Fitting a minibinder to a DUF4440 domain-containing protein

A tryptophan on a beta strand, flanked by a proline and a glycine, marked the site on the target, a DUF4440 domain-containing protein. Several acidic side chains lay nearby. All structures and binding changes described here were predictions of a computational model, not experimental observations.

Target sequence: MADDPDLEAMARDELSRAMTLRWQDLRGIVPWGDTFEGISPAGRYVEVERSYIWAAEEGGDILCEVAVYGGPSRYDHGARASAMIPRAV

Starting 90-residue minibinder: HRKIRRFGVSTRPIAVLEDGTVIFLVRVTVIDMDEEDEGKKEEREYYLIATLDKDGNLEVELLGDQKFKDEDEEEKALRLLKRVLEAAVQ

In silico complex, binder last:
């Protein structure tokens, strides 16, 4: 795992925001993801990828992943964070 | 303001080979949008056959005369698809 605290902090922050979507709102559109540009806390240009996939069986828990890619090209390794959105009752 | 590229993936397994390879029928949807201009969207759909072997190697073939809009779209779509298919076969 690359040790980049700036990008790691951004990935965790973006994951927190991604986790605010509720299971009930996601279940009809999973799997999906999006990408967008951002500026890291240290002021670096980054690209953010965010994804929601079924963690195992369709209709169960949702795995939410965020990846942040820094540097001047998309070939640089970035930082990742992930968490589970549990199935709602 | 932010430009967003959003991907949706729908998969259905259609065959399982003797060596553990799984073949999927896949639909990929892509939406390009501008965060501040809600009426400015471009939507695209792609249909493809995906093959995932037991070692995690992914091969895809777009059906018909389809081609991805650009290399960025292709790379991101396949990255998401691989994650989806790996989860499906666990």
């Amino acid at each position: 795992m690359a040790d980049d605290p700036d990008l790691e902090a951004m990935a965790r922050d973006e994951l927190s925001r991604a986790m605010t979507l509720r299971w009930q709102d996601l279940r009809g559109i999973v799997p999906w993801g999006d990408t967008f540009e951002g500026i890291s806390p240290a002021g670096r240009y980054v690209e953010v990828e965010r994804s929601y996939i079924w963690a195992a069986e369709e209709g169960g828990d949702i795995l939410c992943e965020v990846a942040v890619y820094g540097g001047p090209s998309r070939y640089d390794h970035g930082a990742r964070a992930s968490a589970m959105i549990p199935r709602a009752v | 303001h932010r430009k967003i590229r959003r991907f949706g993936v729908s998969t259905r397994p259609i065959a399982v080979l003797e060596d553990g390879t799984v073949i999927f029928l896949v639909r990929v949807t892509v939406i390009d949008m501008d965060e501040e201009d809600e009426g400015k969207k471009e939507e695209r759909e792609y249909y493809l056959i995906a093959t995932l072997d037991k070692d995690g190697n992914l091969e895809v073939e777009l059906l018909g005369d389809q081609k991805f809009k650009d290399e960025d779209e292709e790379e991101k779509a396949l990255r998401l698809l691989k994650r989806v298919l790996e989860a499906a076969v666990q």

The binder's first strand paired with the target through backbone hydrogen bonds, from Arg5, Phe7 and Val9 to the target's Thr35, Gly33 and Pro31. Alongside it, a binder helix presented Lys76, Arg79 and Arg83 to the target's Glu47, Glu49 and Glu65. Each mutant was made from the best design so far, the incumbent, and compared with it. Replacements were carried forward only when predicted binding improved.

The first mutant had tyrosine in place of Arg5, whose backbone bonded to the target's Thr35. Predicted association with the target seemed to deteriorate. The backbone bond survived, but the binder's helix contacts shifted, and its Lys76 lost a hydrogen bond to Thr35. The cost may therefore have been indirect.

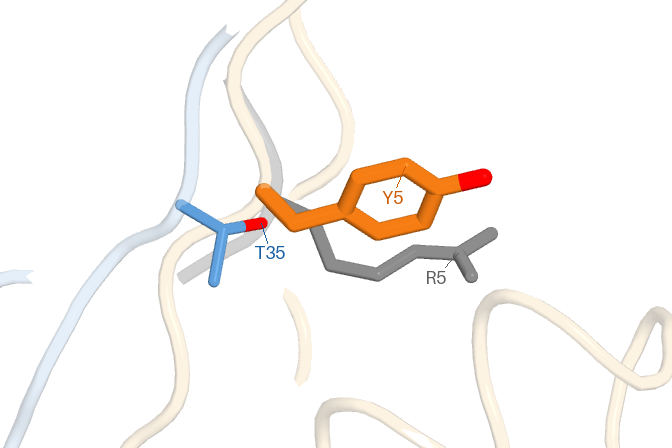
Tyrosine in place of Arg5, with the old side chain gray, the new one orange and the target's Thr35 blue. Only one of the repeated predictions is pictured each time, with dashes for its possible hydrogen bonds; the text follows the consensus of the predictions, so the two can differ.

Next came proline in place of Glu75 and histidine in place of Arg79, residues that formed salt bridges with the target's Arg74 and Glu49, respectively. Predicted binding resembled that of the incumbent. Pro75 made no lasting contact, and His79 only grazed Glu49. Arg79 had also sat near the positive Arg74, so relief of that repulsion may have offset the lost bridges.

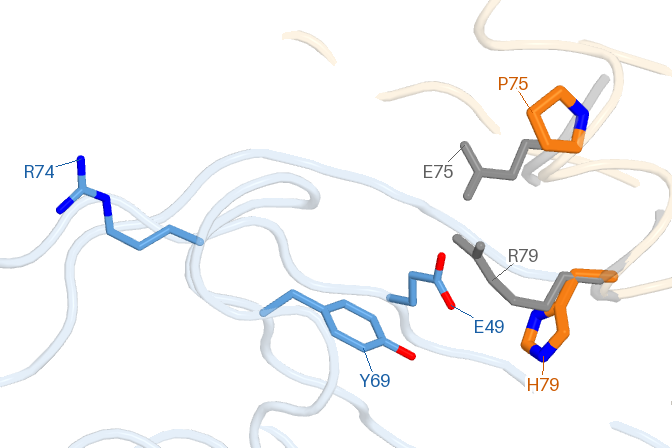
Proline in place of Glu75 and histidine in place of Arg79, with the target's Glu49, Tyr69 and Arg74.

Threonine was tried in place of Ala87, which lightly brushed the target from Ile53 to Ala56. Computed binding came out about equal to the incumbent's. Thr87 rested against the target's Ala55, a peripheral contact that apparently added little.

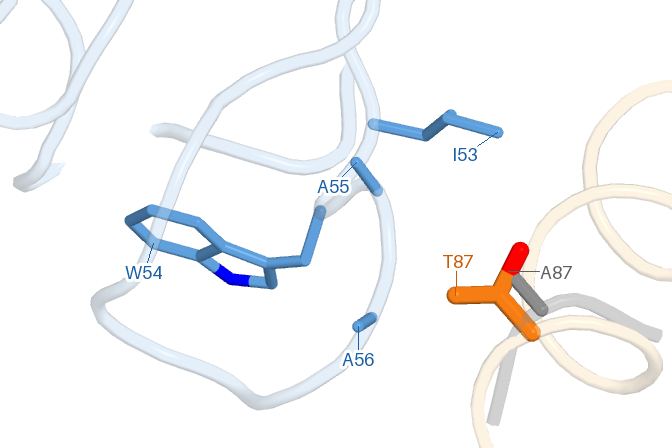
Threonine in place of Ala87, with the target's Ile53, Trp54, Ala55 and Ala56.

Another mutant combined tyrosine in place of Arg5, the backbone partner of the target's Thr35, with lysine in place of Arg79, the salt-bridge partner of its Glu49. Modelled association seemed to deteriorate sharply. The binder could not be placed reliably, leaving no contacts to interpret. Tyr5 alone had cost less, suggesting that Lys79 added to the damage in this pairing despite keeping the charge.

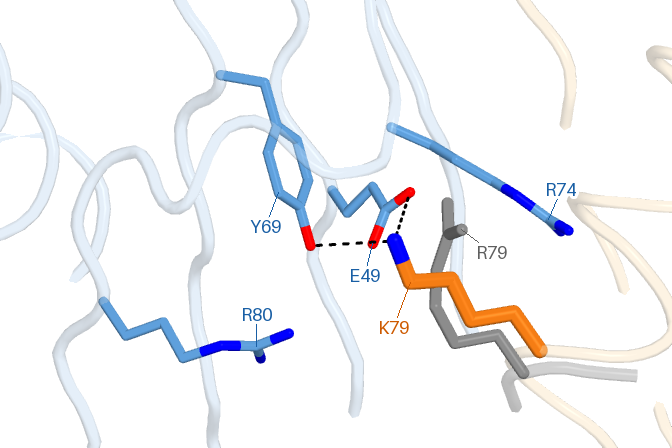
Lysine in place of Arg79, with the target's Glu49, Tyr69, Arg74 and Arg80.

Tyrosine was then put in place of Arg83, which paired with the target's Glu65. Predicted binding trailed far behind that of the incumbent, and no dependable bound arrangement emerged. A neutral ring cannot form a salt bridge, and its rigid bulk may also have fitted poorly.

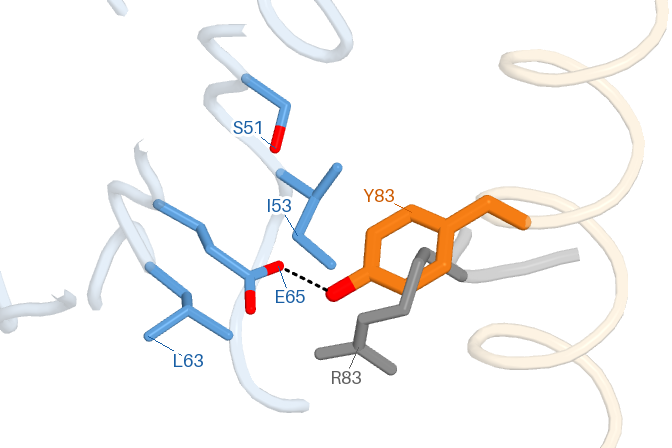
Tyrosine in place of Arg83, with the target's Ser51, Ile53, Leu63 and Glu65.

With asparagine in place of Arg5, opposite the target's Thr35, computed binding came out level with the incumbent's. The backbone bond persisted, and the binder's Arg79 gained a salt bridge to the target's Glu47. Position 5 apparently worked through its main chain and did not need arginine, although tyrosine had shown that the side chain could still matter.

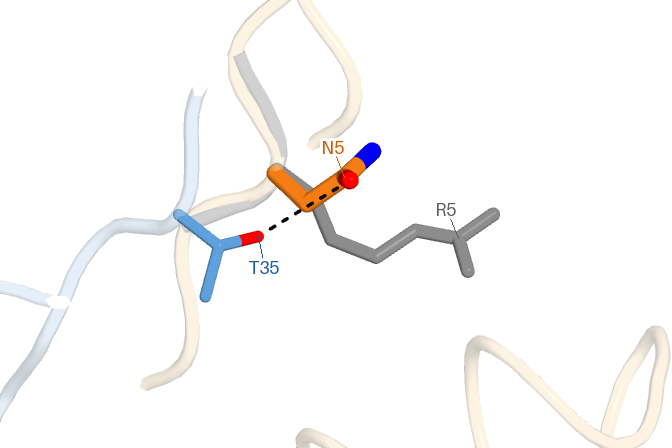
Asparagine in place of Arg5, with the target's Thr35.

The next mutant carried glycine in place of Ile4, a strand residue lying against the target's Asp34. Predicted association seemed to weaken. Gly4 lost that packing and merely skimmed the target's Thr35 and Phe36, though the binder's Lys3 gained a backbone bond to the target's Glu37. Branched isoleucine favors strands, whereas glycine is flexible, so both packing and rigidity may have suffered.

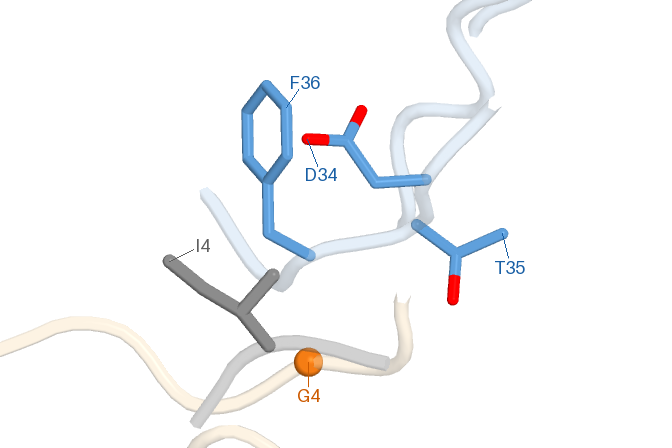
Glycine in place of Ile4, with the target's Asp34, Thr35 and Phe36.

Tyrosine was tried in place of Arg6, which lay against the target's Trp32 and formed a salt bridge with its Asp34. Predicted binding fell far short of the incumbent's, and the complex was too uncertain to read. Arginine probably suited this spot because it could lie along an aromatic ring while offering its charge to a carboxylate.

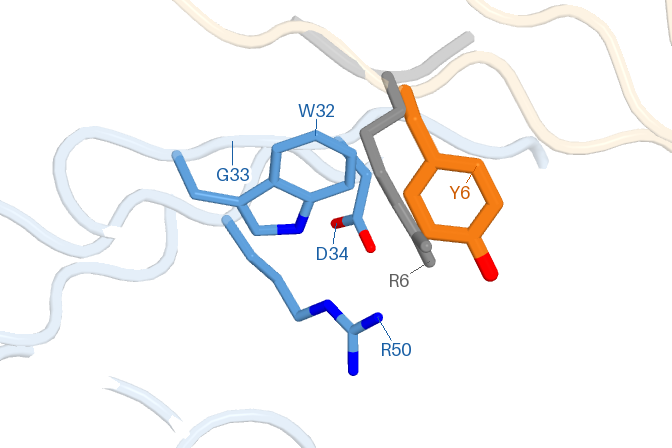
Tyrosine in place of Arg6, with the target's Trp32, Gly33, Asp34 and Arg50.

Methionine went in place of Lys3, which had only glancing contact with the target's Thr35, Phe36 and Glu37. Computed binding came out about the same as the incumbent's. Met3 likewise only brushed Thr35 and Phe36, suggesting that neither side chain contributed much.

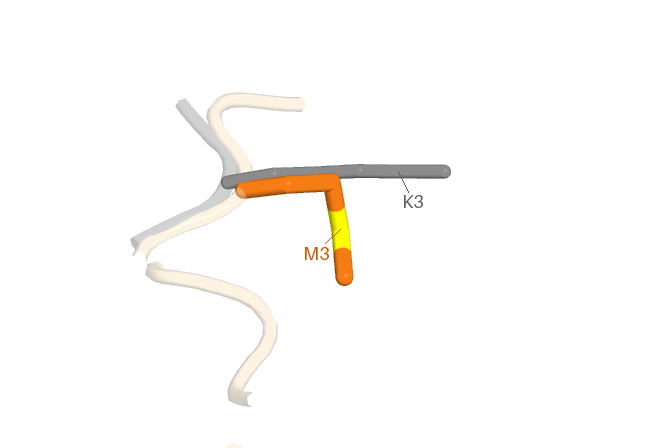
Methionine in place of Lys3, with no target residue near enough to be drawn.

Lysine was then put in place of Arg83, the helix residue paired with the target's Glu65. Modelled association seemed to improve, and this mutant became the incumbent. Lys83 kept the salt bridge and added a hydrogen bond to the target's Ser51. Its compact charged tip may have fitted here better than the broad end of arginine or the ring of tyrosine.

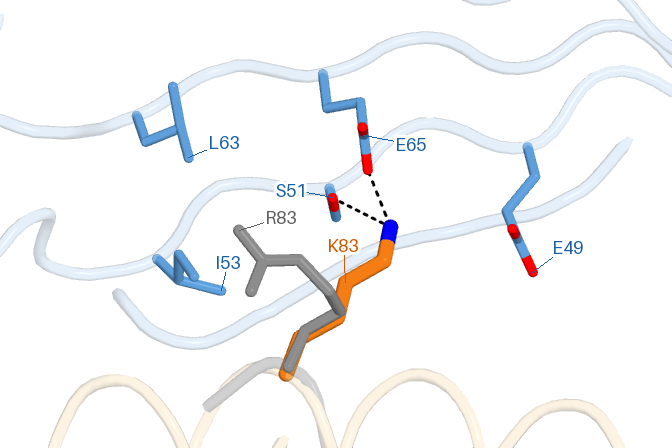
Lysine in place of Arg83, with the target's Glu49, Ser51, Ile53, Leu63 and Glu65.

The following mutant had glutamate in place of Gln66, a loop residue with no persistent target contact. Predicted binding resembled that of the incumbent. Glu66 found no partner either, which probably explained the indifference to its charge.

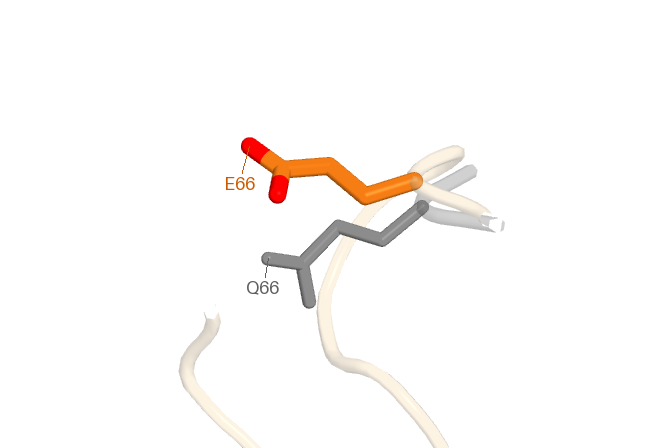
Glutamate in place of Gln66, with no target residue close enough to show.

Tyrosine in place of Arg2 was combined with serine in place of Ile4. The original residues leaned on the target's Phe36 and Asp34, respectively. Computed binding came out weaker than the incumbent's. Tyr2 lay against the target's Glu37 instead, while Ser4 scarcely reached its Thr35 and Phe36. The result echoed that of glycine at position 4, but neither replacement could be blamed separately.

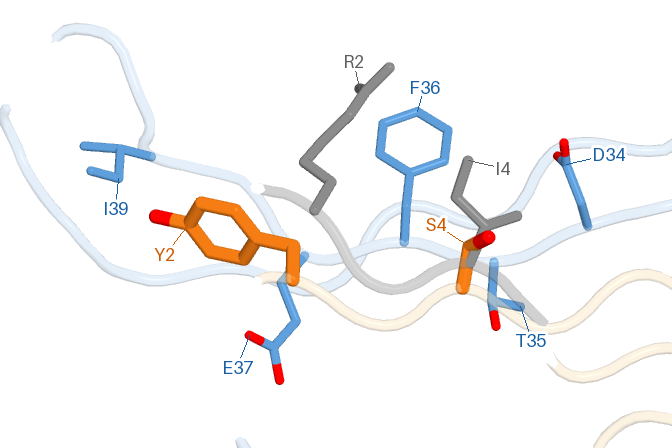
Tyrosine in place of Arg2 and serine in place of Ile4, with the target's Asp34, Thr35, Phe36 and Glu37.

Phenylalanine was tried in place of Leu80, a helix residue resting on the target's Trp32. Predicted association seemed to strengthen, and Phe80 joined Lys83 in the incumbent. The ring spread across the target's Pro31, Trp32, Gly33, Ser51 and Ile53. Fuller coverage of this largely nonpolar patch probably outweighed the hydrogen bonds lost from the binder's Val9 and Lys76 to the target's Pro31 and Thr35.

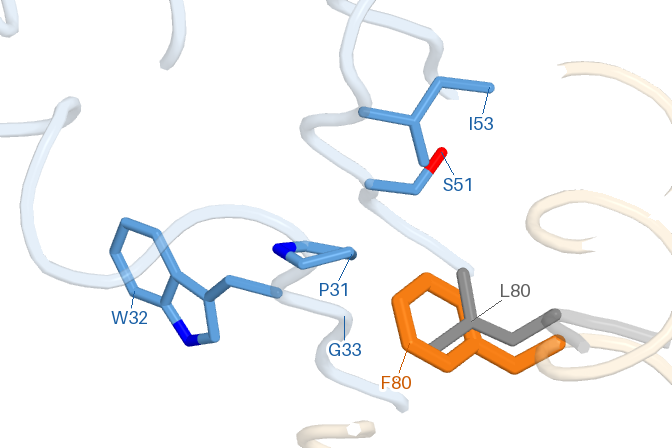
Phenylalanine in place of Leu80, with the target's Pro31, Trp32, Gly33, Ser51 and Ile53.

Next came alanine in place of Val9, which now lay against the target's Pro31, with phenylalanine in place of Met33, a second-strand residue lacking any stable target contact. Predicted binding surpassed that of the incumbent, and both replacements were kept. Ala9 only grazed Pro31, and Phe33 stayed off the target. The binder's Arg6 no longer sat near the target's like-charged Arg50, while Phe80 lost its packing against the target's Ser51 and Ile53. These contacts did not clearly explain the gain or show which replacement produced it.

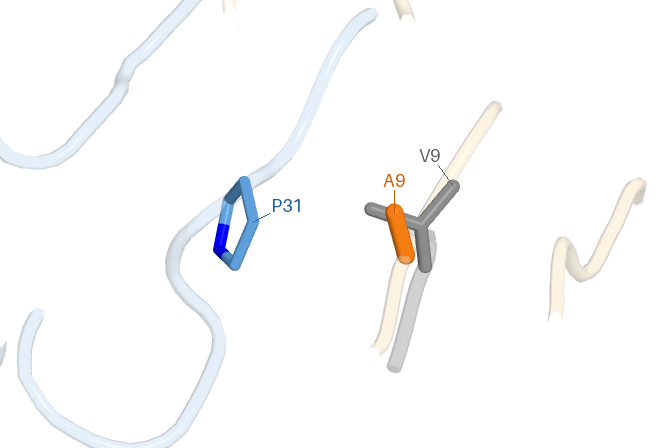
Alanine in place of Val9, with the target's Pro31.

Another mutant had valine in place of Ala9, beside the target's Pro31, and arginine in place of Lys83, which by now bridged the target's Glu49 and Glu65. Computed binding came out weaker than the incumbent's. Val9 regained its packing, and Arg83 kept Glu65 and lay against the target's Ile53, but lost Glu49 and approached the target's Arg80. The binder's Arg6 was again near the target's Arg50. Poorer charge matching was a plausible cause, consistent with the earlier preference for lysine, though valine may have contributed.

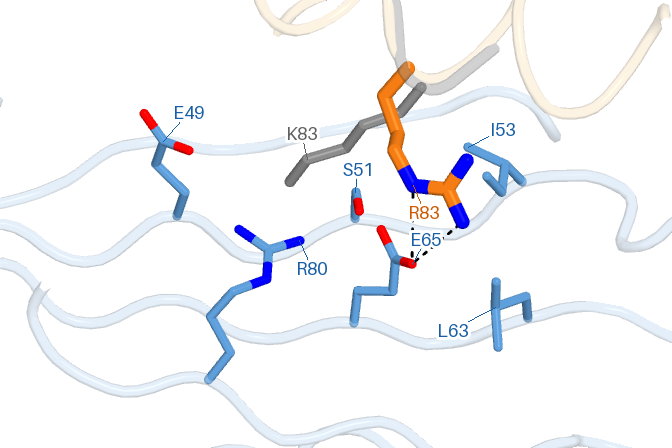
Arginine in place of Lys83, with the target's Glu49, Ser51, Ile53, Glu65 and Arg80.

Methionine went in place of Arg79, which both lay against the target's Glu49 and paired with its charge. Modelled association seemed to deteriorate. Met79 rested on the target's Arg74 instead. The lost salt bridge may have mattered in this incumbent, but the histidine and lysine double mutants suggested that charge alone did not decide the outcome here.

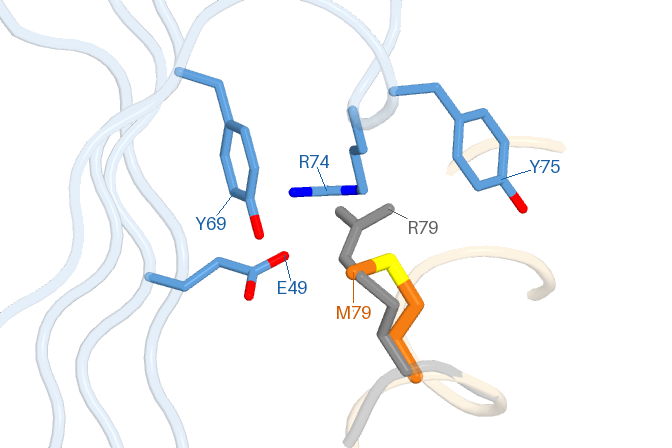
Methionine in place of Arg79, with the target's Glu49, Tyr69, Arg74 and Tyr75.

Methionine in place of Arg5 was paired with glycine in place of Arg6. Arg5 hydrogen-bonded to the target's Thr35, and Arg6 engaged its Trp32 and Asp34. Predicted binding trailed that of the incumbent. Met5 kept the backbone pairing but lost a further hydrogen bond to Thr35, while Gly6 gave up the salt bridge and nearly all packing. Removing Arg6 seemed the likelier cause, given the tyrosine result there, although the replacements were not separated.

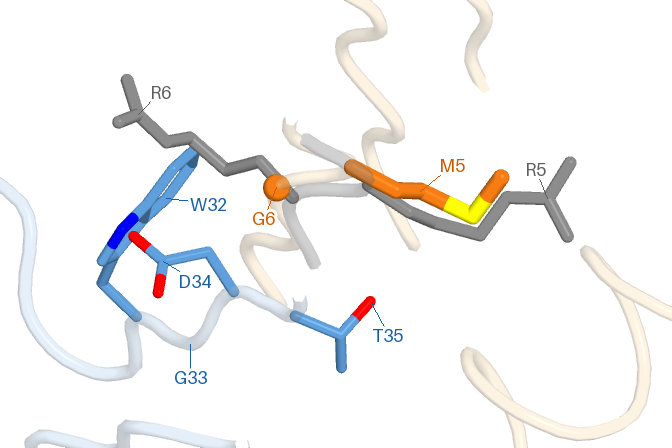
Methionine in place of Arg5 and glycine in place of Arg6, with the target's Trp32, Gly33, Asp34 and Thr35.

The best design overall carried Ala9, Phe33, Phe80 and Lys83. Its predicted binding was far better than that of the starting design, and its interface was modelled with confidence.

Final sequence: HRKIRRFGASTRPIAVLEDGTVIFLVRVTVIDFDEEDEGKKEEREYYLIATLDKDGNLEVELLGDQKFKDEDEEEKALRFLKKVLEAAVQ

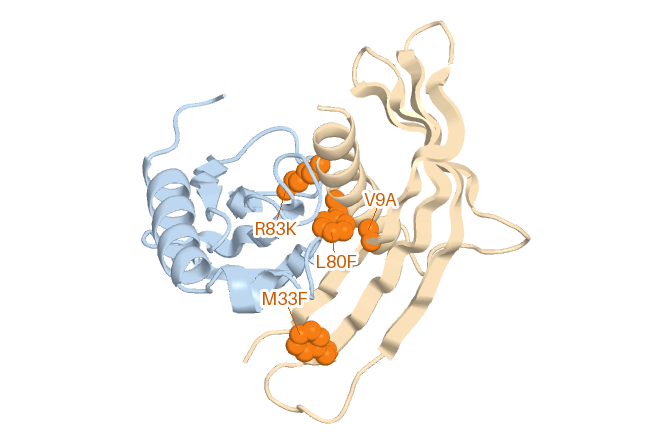
The final complex, with the target pale blue, the binder pale orange and the side chains that differ from the start as orange spheres.

The predictions favored a binder whose strand paired with the target's Thr35 and Gly33 through the backbone of positions 5 and 7. On that strand, they preferred a substantial side chain such as isoleucine at position 4, and arginine at 6 to engage the target's Trp32 and Asp34. On the helix, they favored phenylalanine at 80 over the target's Pro31, Trp32 and Gly33, with positive side chains facing the glutamates: arginine at 79 for Glu49, and lysine at 83 for Glu49 and Glu65. The binder's Lys76 and Val84 also held contacts, with the target's Glu47 and Pro31, but were never varied.

Ala9 and Phe33 were favored as a pair, while the replacements at binder positions 3, 66 and 87 made little difference. The predictions argued against tyrosine at 5, 6 or 83, very small side chains at 4 or probably 6, and methionine at 79.